Side-chain substitutions in a minibinder against a serine/threonine protein kinase

The target is a non-specific serine/threonine protein kinase from Obtectomera, possibly a single domain of it.

Target sequence: MAAGGAEFVEGWLVAQVLGEGAYGEVRLLVHARTGAAVALKVARPAGGAGEAAREAALHRALRHPHVLRCLGERTHQGLHYLFLEYAPGGELFDRIEPDVGMREDDARRYWRQLLSGLAYLHGRGVAHRDIKPENLLLDNRDQLKISDFGMATLFRHGARERLLSRVCGTVPYAAPEVLRAAQRPYRAPPADLWAAALVLLAMLAGGEYRAAAPARPPAARTAAARRARCGSLAI

Starting binder: MSEIEELREEFKEVLEALDRFIEEAYKDDPEKRRRMKRVIRDLKEAFENAFEIYEEFFESEEEFIEQFRFMLRALKKVNR

Predicted complex (target, then binder):
Amino acid sequence: MAAGGAEFVEGWLVAQVLGEGAYGEVRLLVHARTGAAVALKVARPAGGAGEAAREAALHRALRHPHVLRCLGERTHQGLHYLFLEYAPGGELFDRIEPDVGMREDDARRYWRQLLSGLAYLHGRGVAHRDIKPENLLLDNRDQLKISDFGMATLFRHGARERLLSRVCGTVPYAAPEVLRAAQRPYRAPPADLWAAALVLLAMLAGGEYRAAAPARPPAARTAAARRARCGSLAI
Amino acid sequence: MSEIEELREEFKEVLEALDRFIEEAYKDDPEKRRRMKRVIRDLKEAFENAFEIYEEFFESEEEFIEQFRFMLRALKKVNR
């Protein structure tokens, strides 16, 4: 039986809420005795618990310097909890100055780290399916960590690769073939890399460019009209 | 040669430069080198998919070409 009384995990206290999403929230936990920090992702009760368990099962198997670690999971009182590596540097999104981006040397380093993480994931047969600056976290050494495996799935088991047919992800970053997946299933790795290339462009130009057009017209093409709105197609 | 065909050729050159970088950067780690080379092939496929279906998602060929040039410039910058 898992211990977890009033504190959920022995000795860990909720310090603050780090963020909220359509399917739950992320809290910072700090150990009362040691001061160690972890992030806790809490799934909403309605419709989210099964997805959280699937996410945990996939994420727990992953270990790479540029993939955020999943430290464990727990179900308590009908809620599902993911215990995650805490990345105190926050989101890559917040390092991108609108219409400017960031220093080229920093962008180059983050790009290489992102590709290394994706190479690992795809080598393990894992498609992330929601690569965007908001899902790329920075640790205390300014190292990039791919996070949020809520849309992730296996595209390969053993030697057999399968095509994907679910439309998901975040529209500004979704590859063209993902947007038409209902008509023609697509290969997973190229779609993740398309999104990564758009992250690179955001880092160097300071905005979301609509290289793959969404379903709505691109009527507003000025820098102000390209202001990013971070959403998920799964919502 | 059409403007799109010229962009495809320029993209191939960018990918060749990335390939050489990976050969040197991971020369002592064959497994990681192999994985990174697969990333290059999949990145190539990502843009070939866009070349094949851009008419469904961009207002015009000119718009697609403009956005792709921005992508190429970004990729060239990180190759240095």
């Amino acid at each position: 039986m898992a211990a977890g009384g009033a504190e959920f995990v022995e000795g860990w206290l909720v310090a603050q809420v780090l963020g909220e999403g359509a399917y739950g929230e992320v809290r910072l936990l700090v150990h009362a005795r040691t001061g160690a920090a972890v992030a806790l992702k809490v799934a909403r009760p309605a419709g989210g618990a099964g997805e959280a368990a699937r996410e945990a099962a996939l994420h727990r198997a992953l270990r790479h310097p540029h993939v955020l670690r999943c430290l464990g999971e727990r179900t308590h009182q009908g809620l599902h909890y993911l215990f995650l590596e805490y990345a105190p540097g926050g989101e890559l999104f917040d390092r991108i100055e609108p219409d400017v981006g960031m220093r080229e040397d920093d962008a180059r380093r983050y790009w290489r780290q992102l590709l290394s993480g994706l190479a690992y994931l795809h080598g393990r047969g894992v498609a992330h399916r929601d690569i965007k600056p908001e899902n790329l976290l920075l640790d205390n050494r300014d190292q990039l960590k791919i996070s949020d495996f809520g849309m992730a799935t296996l595209f390969r088991h053993g030697a057999r690769e399968r095509l994907l047919s679910r439309v998901c992800g975040t529209v500004p970053y979704a590859a063209p073939e993902v947007l038409r997946a209902a008509q023609r299933p697509y290969r997973a790795p190229p779609a993740d890399l398309w999104a990564a290339a758009l992250v690179l462009l955001a880092m160097l130009a300071g905005g979301e460019y609509r290289a793959a057009a969404p379903a709505r017209p691109p009527a507003a093409r000025t820098a102000a009209a390209r202001r990013a709105r971070c959403g998920s197609l799964a919502i | 040669m059409s403007e799109i065909e010229e962009l495809r050729e320029e993209f191939k050159e960018v990918l060749e430069a990335l390939d050489r970088f990976i050969e040197e950067a991971y020369k002592d780690d064959p497994e990681k080198r192999r994985r990174m080379k697969r990333v290059i092939r999949d990145l190539k496929e990502a843009f070939e998919n866009a070349f094949e279906i851009y008419e469904e998602f961009f207002e015009s060929e000119e718009e697609f070409i403009e956005q792709f040039r921005f992508m190429l410039r970004a990729l060239k910058k990180v190759n240095r």

All structures and outcomes here are computed predictions, not measurements.

1. The starting binder, the first template, receives tyrosine in place of Phe58, a loop residue against target Ala211 and Ala212, and histidine in place of Gln67, which meets Ala211 from helix 3. The mutant is a better predicted binder and becomes the template. His67 rests on target Ala212, Tyr58 only grazes the target, and binder Ile53 gains target Glu177. The histidine ring may fit more snugly, but the two effects cannot be separated.

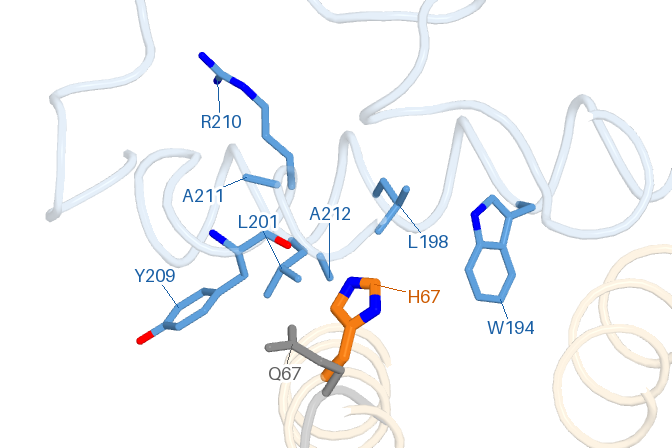
Histidine (orange) in place of binder Gln67 (gray), with target residues in blue, including Tyr209, Ala211 and Ala212. Each close-up shows one of several predicted models, with close polar atoms joined by dashes; the text follows the consensus of the predictions, so the two can differ.

2. Valine is put in place of Ala46, which faces target Pro190 and Trp194 from helix 2, and leucine in place of Glu61, which has no stable contact. The pair is predicted to be strongly deleterious. Val46 keeps both partners and Leu61 finds none, but binder Asn49 and Ile53 lose target Glu177. A branched side chain may be too bulky here, displacing the helix.

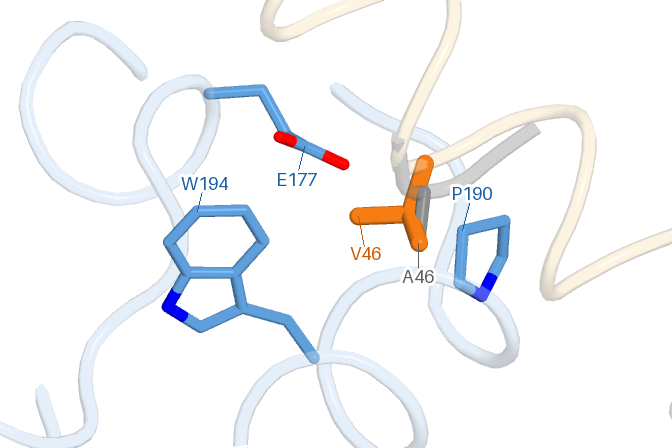
Valine in place of binder Ala46, with target Glu177, Pro190 and Trp194.

3. This mutant has leucine in place of Lys32, which skims target Ser116, and tryptophan in place of Val78, which sits against target Arg108, Trp111 and Leu200 near the end of helix 3. It is far inferior by the score. Leu32 makes no lasting contact. Trp78 lies on target Trp111 and Arg112, without Leu200 or valine's backbone hydrogen bonds to the arginines, suggesting that the indole is too large for the site.

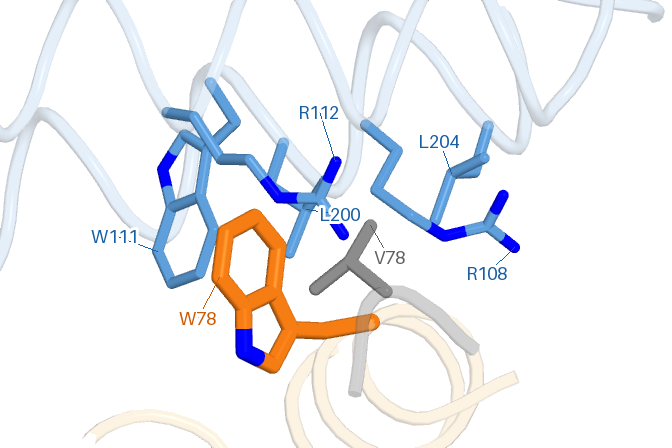
Tryptophan in place of binder Val78, with target Arg108, Trp111, Arg112 and Leu200.

4. Helix 3 takes lysine in place of Phe70, which covers target Leu201, and asparagine in place of Leu75, which touches target Trp111 and Leu200. The result is a much poorer predicted binder. The complex cannot be modelled reliably, so new contacts are unknown. Polar groups would presumably pay a desolvation cost against this nonpolar surface.

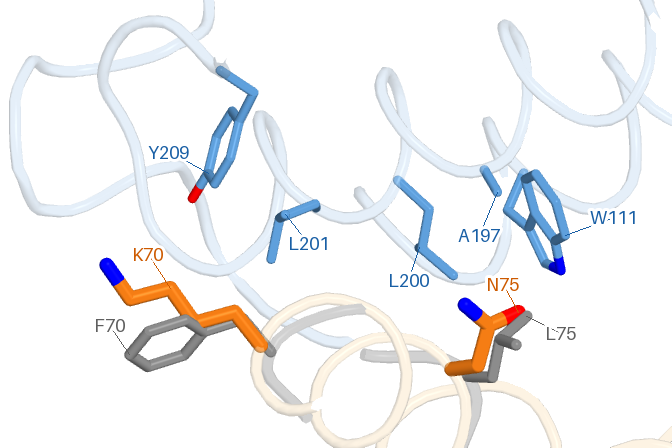
Lysine in place of binder Phe70 and asparagine in place of Leu75, with target Trp111, Leu200 and Leu201.

5. Glutamate goes in place of Phe57, which ends helix 2 against target Pro176, Leu179, Arg180 and Pro214, and phenylalanine in place of Lys77, which lies along target Glu104 and Leu204. By the score, the mutant is inferior. Phe77 preserves lysine's contacts, whereas Glu57 retains only Pro176. A carboxylate probably suits this largely nonpolar patch poorly, though losing a positive charge near Glu104 may also matter.

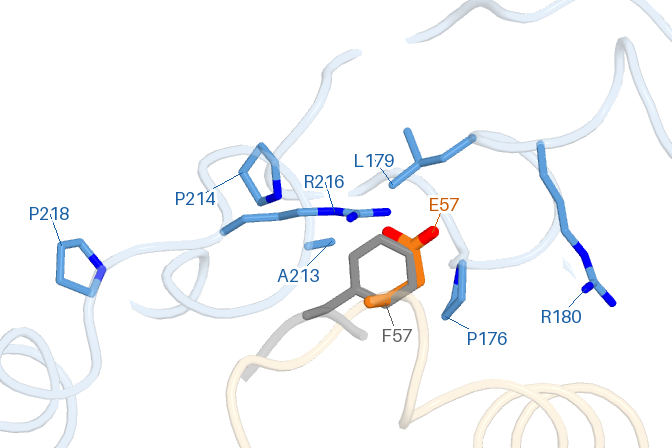
Glutamate in place of binder Phe57, with target Pro176, Leu179, Arg180 and Pro214.

6. The substitutions are leucine in place of Phe47, which contacts target Trp194 and Ala197, and arginine in place of Tyr58, which brushes target Trp194, Ala212 and Pro214. Together they are predicted to be highly deleterious. Neither new residue holds the target, and binder Phe57 and Phe70 also lose contacts. Removing both aromatic rings appears to unsettle the wider interface.

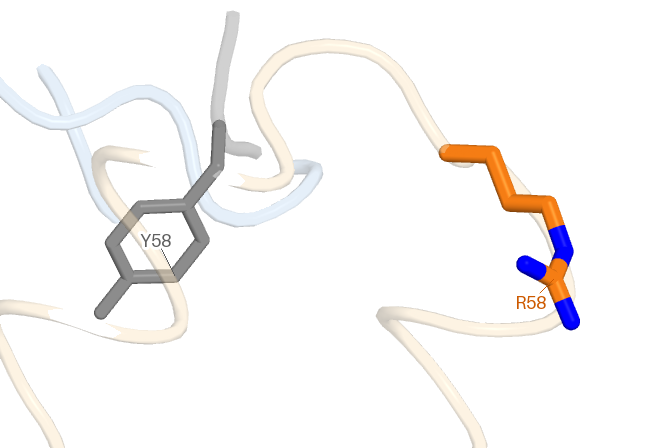
Arginine in place of binder Tyr58, with the template overlaid on the new pose and no target residue near enough to draw.

7. Valine in place of Phe57, the residue on the target's Pro176 and Leu179 patch, is paired with alanine in place of Glu63, which has no consistent partner. This mutant is superior by the score and becomes the template. Val57 keeps the patch, reaches target Pro217 and forms a backbone hydrogen bond with target Ala215, while Ala63 just grazes target Ala212. Binder Tyr58 and Glu66 gain target Ala213 and Ala212, respectively. A smaller hydrophobic residue may let the target's loop draw closer, although Ala63 could contribute.

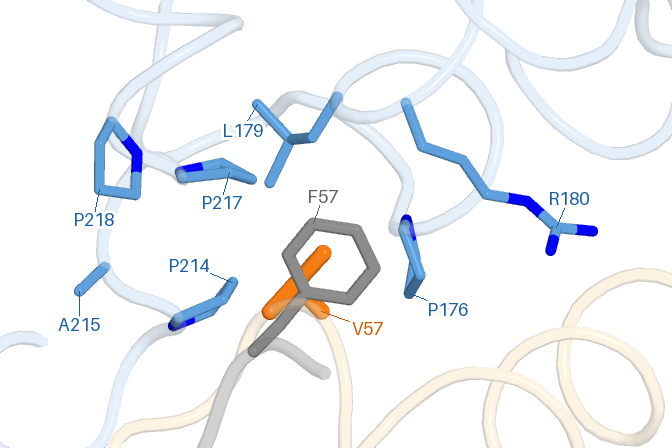
Valine in place of binder Phe57, with target Pro176, Leu179, Ala215 and Pro217.

8. Lysine is introduced in place of Glu6, which lacks a target partner in helix 1, and phenylalanine in place of Tyr58, now resting on target Ala213 and Pro214. A poorer predicted binder results. Neither new residue makes a stable contact, and binder Glu66 and Phe70 lose target Ala212 and Tyr209, respectively. The tyrosine hydroxyl may help position the loop, but an effect of the charge reversal is not excluded.

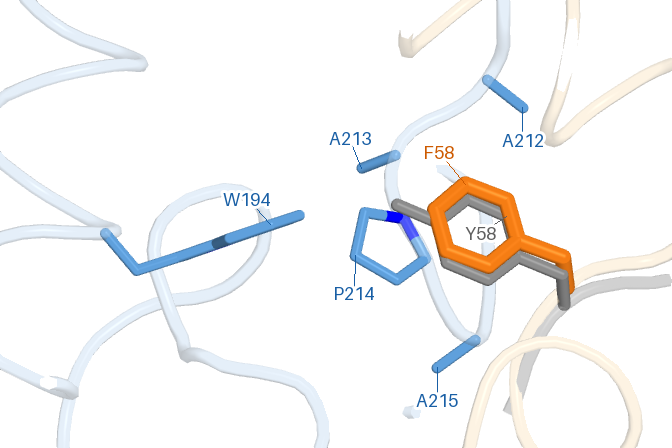
Phenylalanine in place of binder Tyr58, with target Ala212, Ala213 and Pro214.

9. Isoleucine stands in place of Phe70, which now spans target Leu201, Glu208 and Tyr209, and aspartate in place of Val78, the neighbour of target Arg108, Trp111 and Leu200. The score ranks this mutant as greatly inferior. Ile70 reaches only Leu201, and Asp78 loses Leu200 and the backbone hydrogen bond to Arg108. Reduced coverage and a charge beside nonpolar residues could each weaken the packing of helix 3.

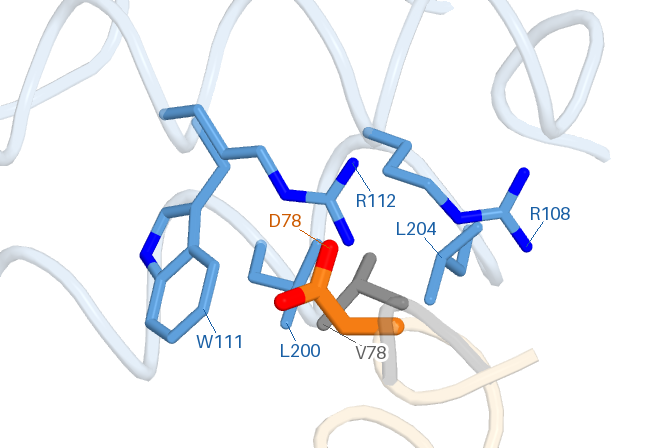
Aspartate in place of binder Val78, with target Arg108, Trp111 and Leu200.

10. The mutant carries alanine in place of Val39, which touches target Ala119 and Leu193, and glutamate in place of the terminal Arg80, which forms a salt bridge with target Glu104. The combination is predicted to be neutral. Ala39 only skims valine's partners, and Glu80 grazes target Arg108 without the bridge. Both original contacts seem dispensable, though binder Asp42 gains Leu193 and may compensate.

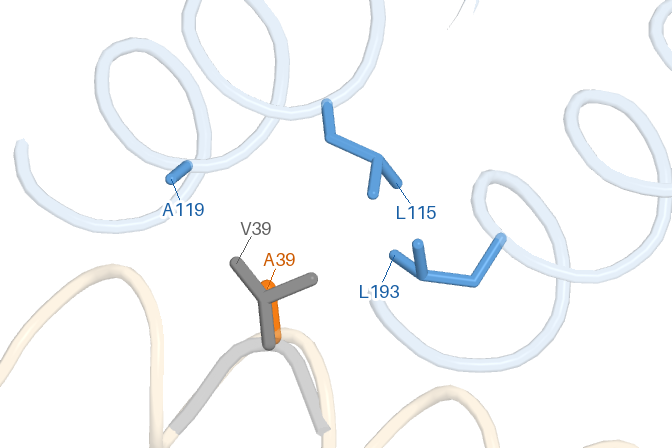
Alanine in place of binder Val39, with target Leu115, Ala119 and Leu193.

11. Serine appears in place of Phe21, which leans on target Arg112 from helix 1, and aspartate in place of Glu45, which touches target Pro190 and pairs with Arg187. The score is essentially unchanged. Ser21 leaves the interface, while Asp45 keeps Pro190 and the salt bridge. Binder Leu75 loses its contacts, but Leu43 and Phe68 gain target Trp111 and Trp194, respectively. The shorter acid apparently suffices, and the ring seems expendable.

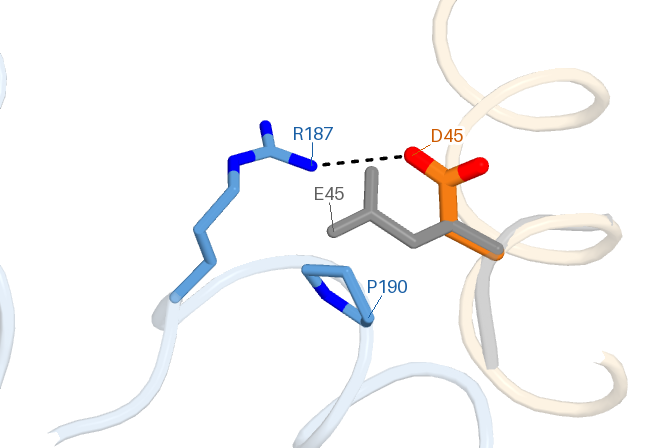
Aspartate in place of binder Glu45, with target Arg187 and Pro190.

12. Isoleucine in place of Leu43, which contacts target Leu193, accompanies lysine in place of Arg80, the partner of target Glu104. The mutant is a comparable predicted binder. Ile43 maintains the hydrophobic contact, while Lys80 gives up the salt bridge and only brushes target Arg108. As in mutant 10, the terminal bridge appears to matter little, perhaps because the chain end is mobile.

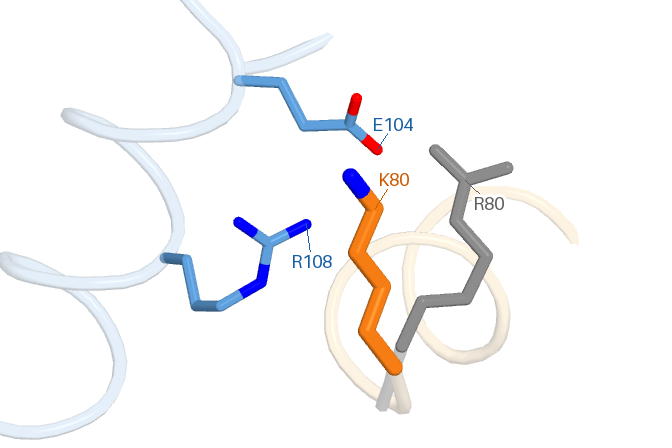
Lysine in place of binder Arg80, with target Glu104 and Arg108.

13. Glutamate is set in place of Asp42, which pairs with target Arg187 and touches Pro189, and phenylalanine in place of His67, now against target Tyr209, Ala212 and Ala213. These substitutions are predicted to be deleterious. Glu42 trades its salt bridge for a hydrogen bond to target His122. Phe67 extends to target Trp194, Leu198 and Leu201, while binder Met71 loses Trp194. The lost bridge, or competition between ring and methionine, may outweigh the added packing.

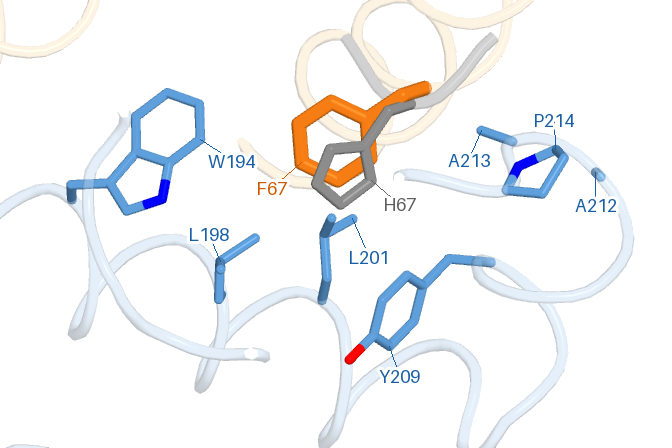
Phenylalanine in place of binder His67, with target Trp194, Leu198, Leu201 and Tyr209.

14. Here arginine is in place of Glu45, which forms a salt bridge with target Arg187, and isoleucine in place of Tyr58, which lies on target Ala213 and Pro214. The mutant is a far poorer predicted binder. Arg45 retains only target Pro190, and Ile58 has no lasting contact. Repulsion from Arg187 is a plausible cause, alongside weaker anchoring of the loop.

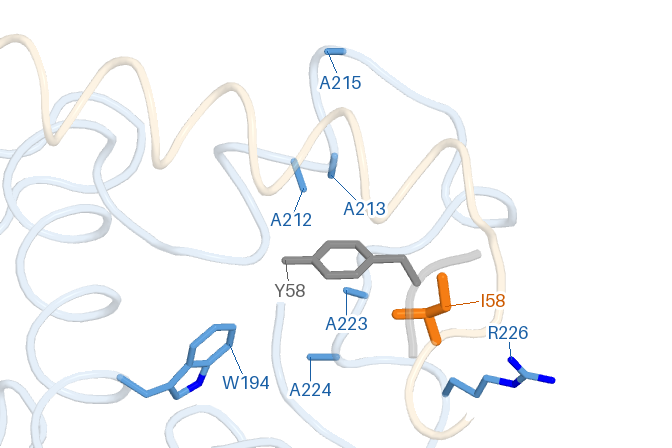
Isoleucine in place of binder Tyr58, with target Trp194, Ala212, Ala213 and Ala215.

15. The template receives tyrosine in place of Phe21, beside target Arg112, and serine in place of Ala46, against target Pro190 and Trp194. The predicted effect is neutral. Tyr21 keeps Arg112, and Ser46 loses Trp194 but hydrogen-bonds to the backbone of Pro190. Taken with mutant 2, this suggests that small size matters more than polarity at position 46.

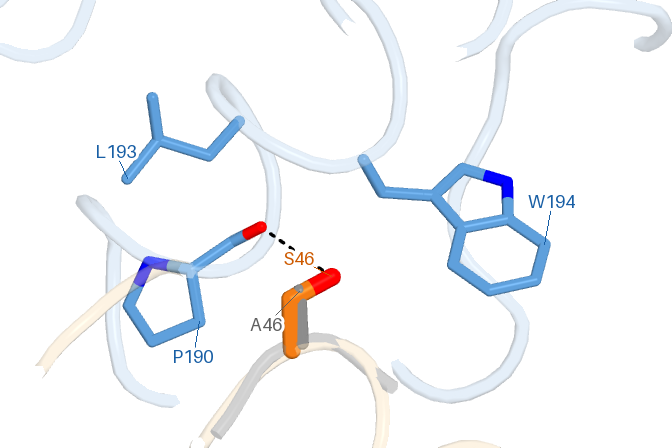
Serine in place of binder Ala46, with target Pro190, Leu193 and Trp194.

16. Phenylalanine in place of His67, which contacts target Tyr209, Ala212 and Ala213, is combined with glutamate in place of Val78, which meets target Arg108, Trp111 and Leu200. This mutant is inferior by the score. Phe67 abandons histidine's partners for target Trp194, Leu198 and Leu201. Glu78 gains a salt bridge with target Arg112 but loses Leu200, as tryptophan and aspartate did, which hints that valine's nonpolar fit is worth more than an ion pair.

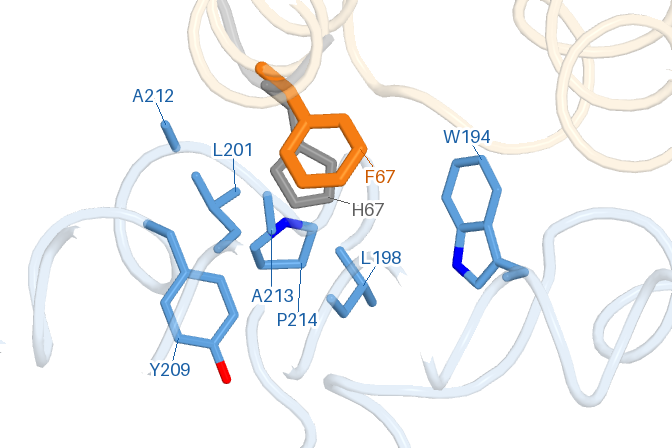
Phenylalanine in place of binder His67, with target Trp194, Leu198, Leu201 and Ala212.

17. Isoleucine is used in place of Asp42, a salt-bridge partner of target Arg187, and phenylalanine in place of Leu75, which rests on target Trp111 and Leu200. The pair is predicted to be severely deleterious. Ile42 lies on target Pro189, Pro190 and Leu193 without the bridge, and Phe75 adds target Ala197. Binder Val39 and Ala46 lose Leu193 and Trp194, respectively, so extra bulk may be pushing helix 2 away.

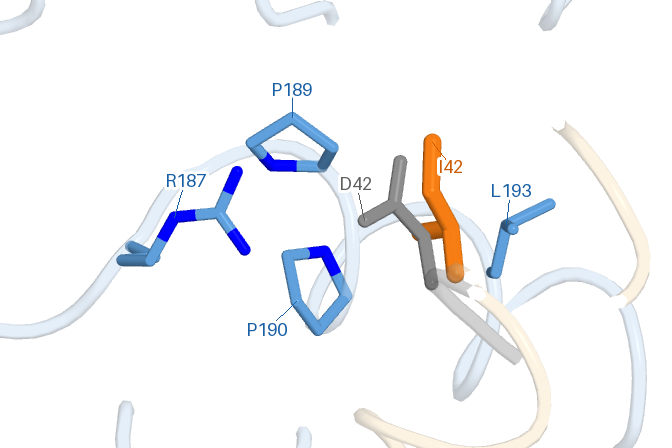
Isoleucine in place of binder Asp42, with target Arg187, Pro189, Pro190 and Leu193.

The best design overall is mutant 7, which carries Val57, Tyr58, Ala63 and His67. It is a better predicted binder than the starting design, and its interface is modelled with confidence.

Final binder: MSEIEELREEFKEVLEALDRFIEEAYKDDPEKRRRMKRVIRDLKEAFENAFEIYEEVYESEEAFIEHFRFMLRALKKVNR

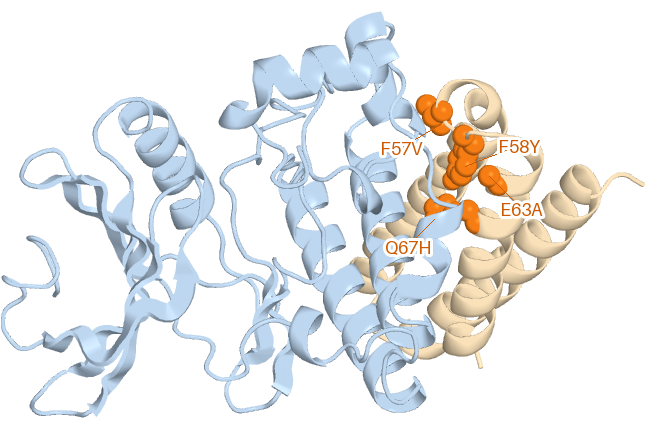
The final complex, with the target pale blue, the binder pale orange and side chains that differ from the start as orange spheres.

Because substitutions come in pairs, preferences at single positions remain inferences. The predictions favor a binder whose helices 2 and 3 cover the target's nonpolar surface with closely fitted side chains. Helix 2 is best served by aspartate at 42 and either acid at 45 facing target Arg187, alanine or serine at 46 beside target Pro190, and phenylalanine at 47 on target Trp194. Near the target's loop from Ala213 to Pro217, the favored residues are valine at 57 and tyrosine at 58. Helix 3 does best with histidine at 67 and phenylalanine at 70 by target Tyr209, and with leucine at 75 and valine at 78 on target Trp111 and Leu200.

Binder positions 21, 39, 43 and 80 tolerate the substitutions tried. The predictions disfavor removing the salt bridges to target Arg187, putting charged or polar residues at binder positions 57, 70, 75 and 78, and adding bulk at 46, 67, 75 or 78, even where the larger side chain reaches new target residues.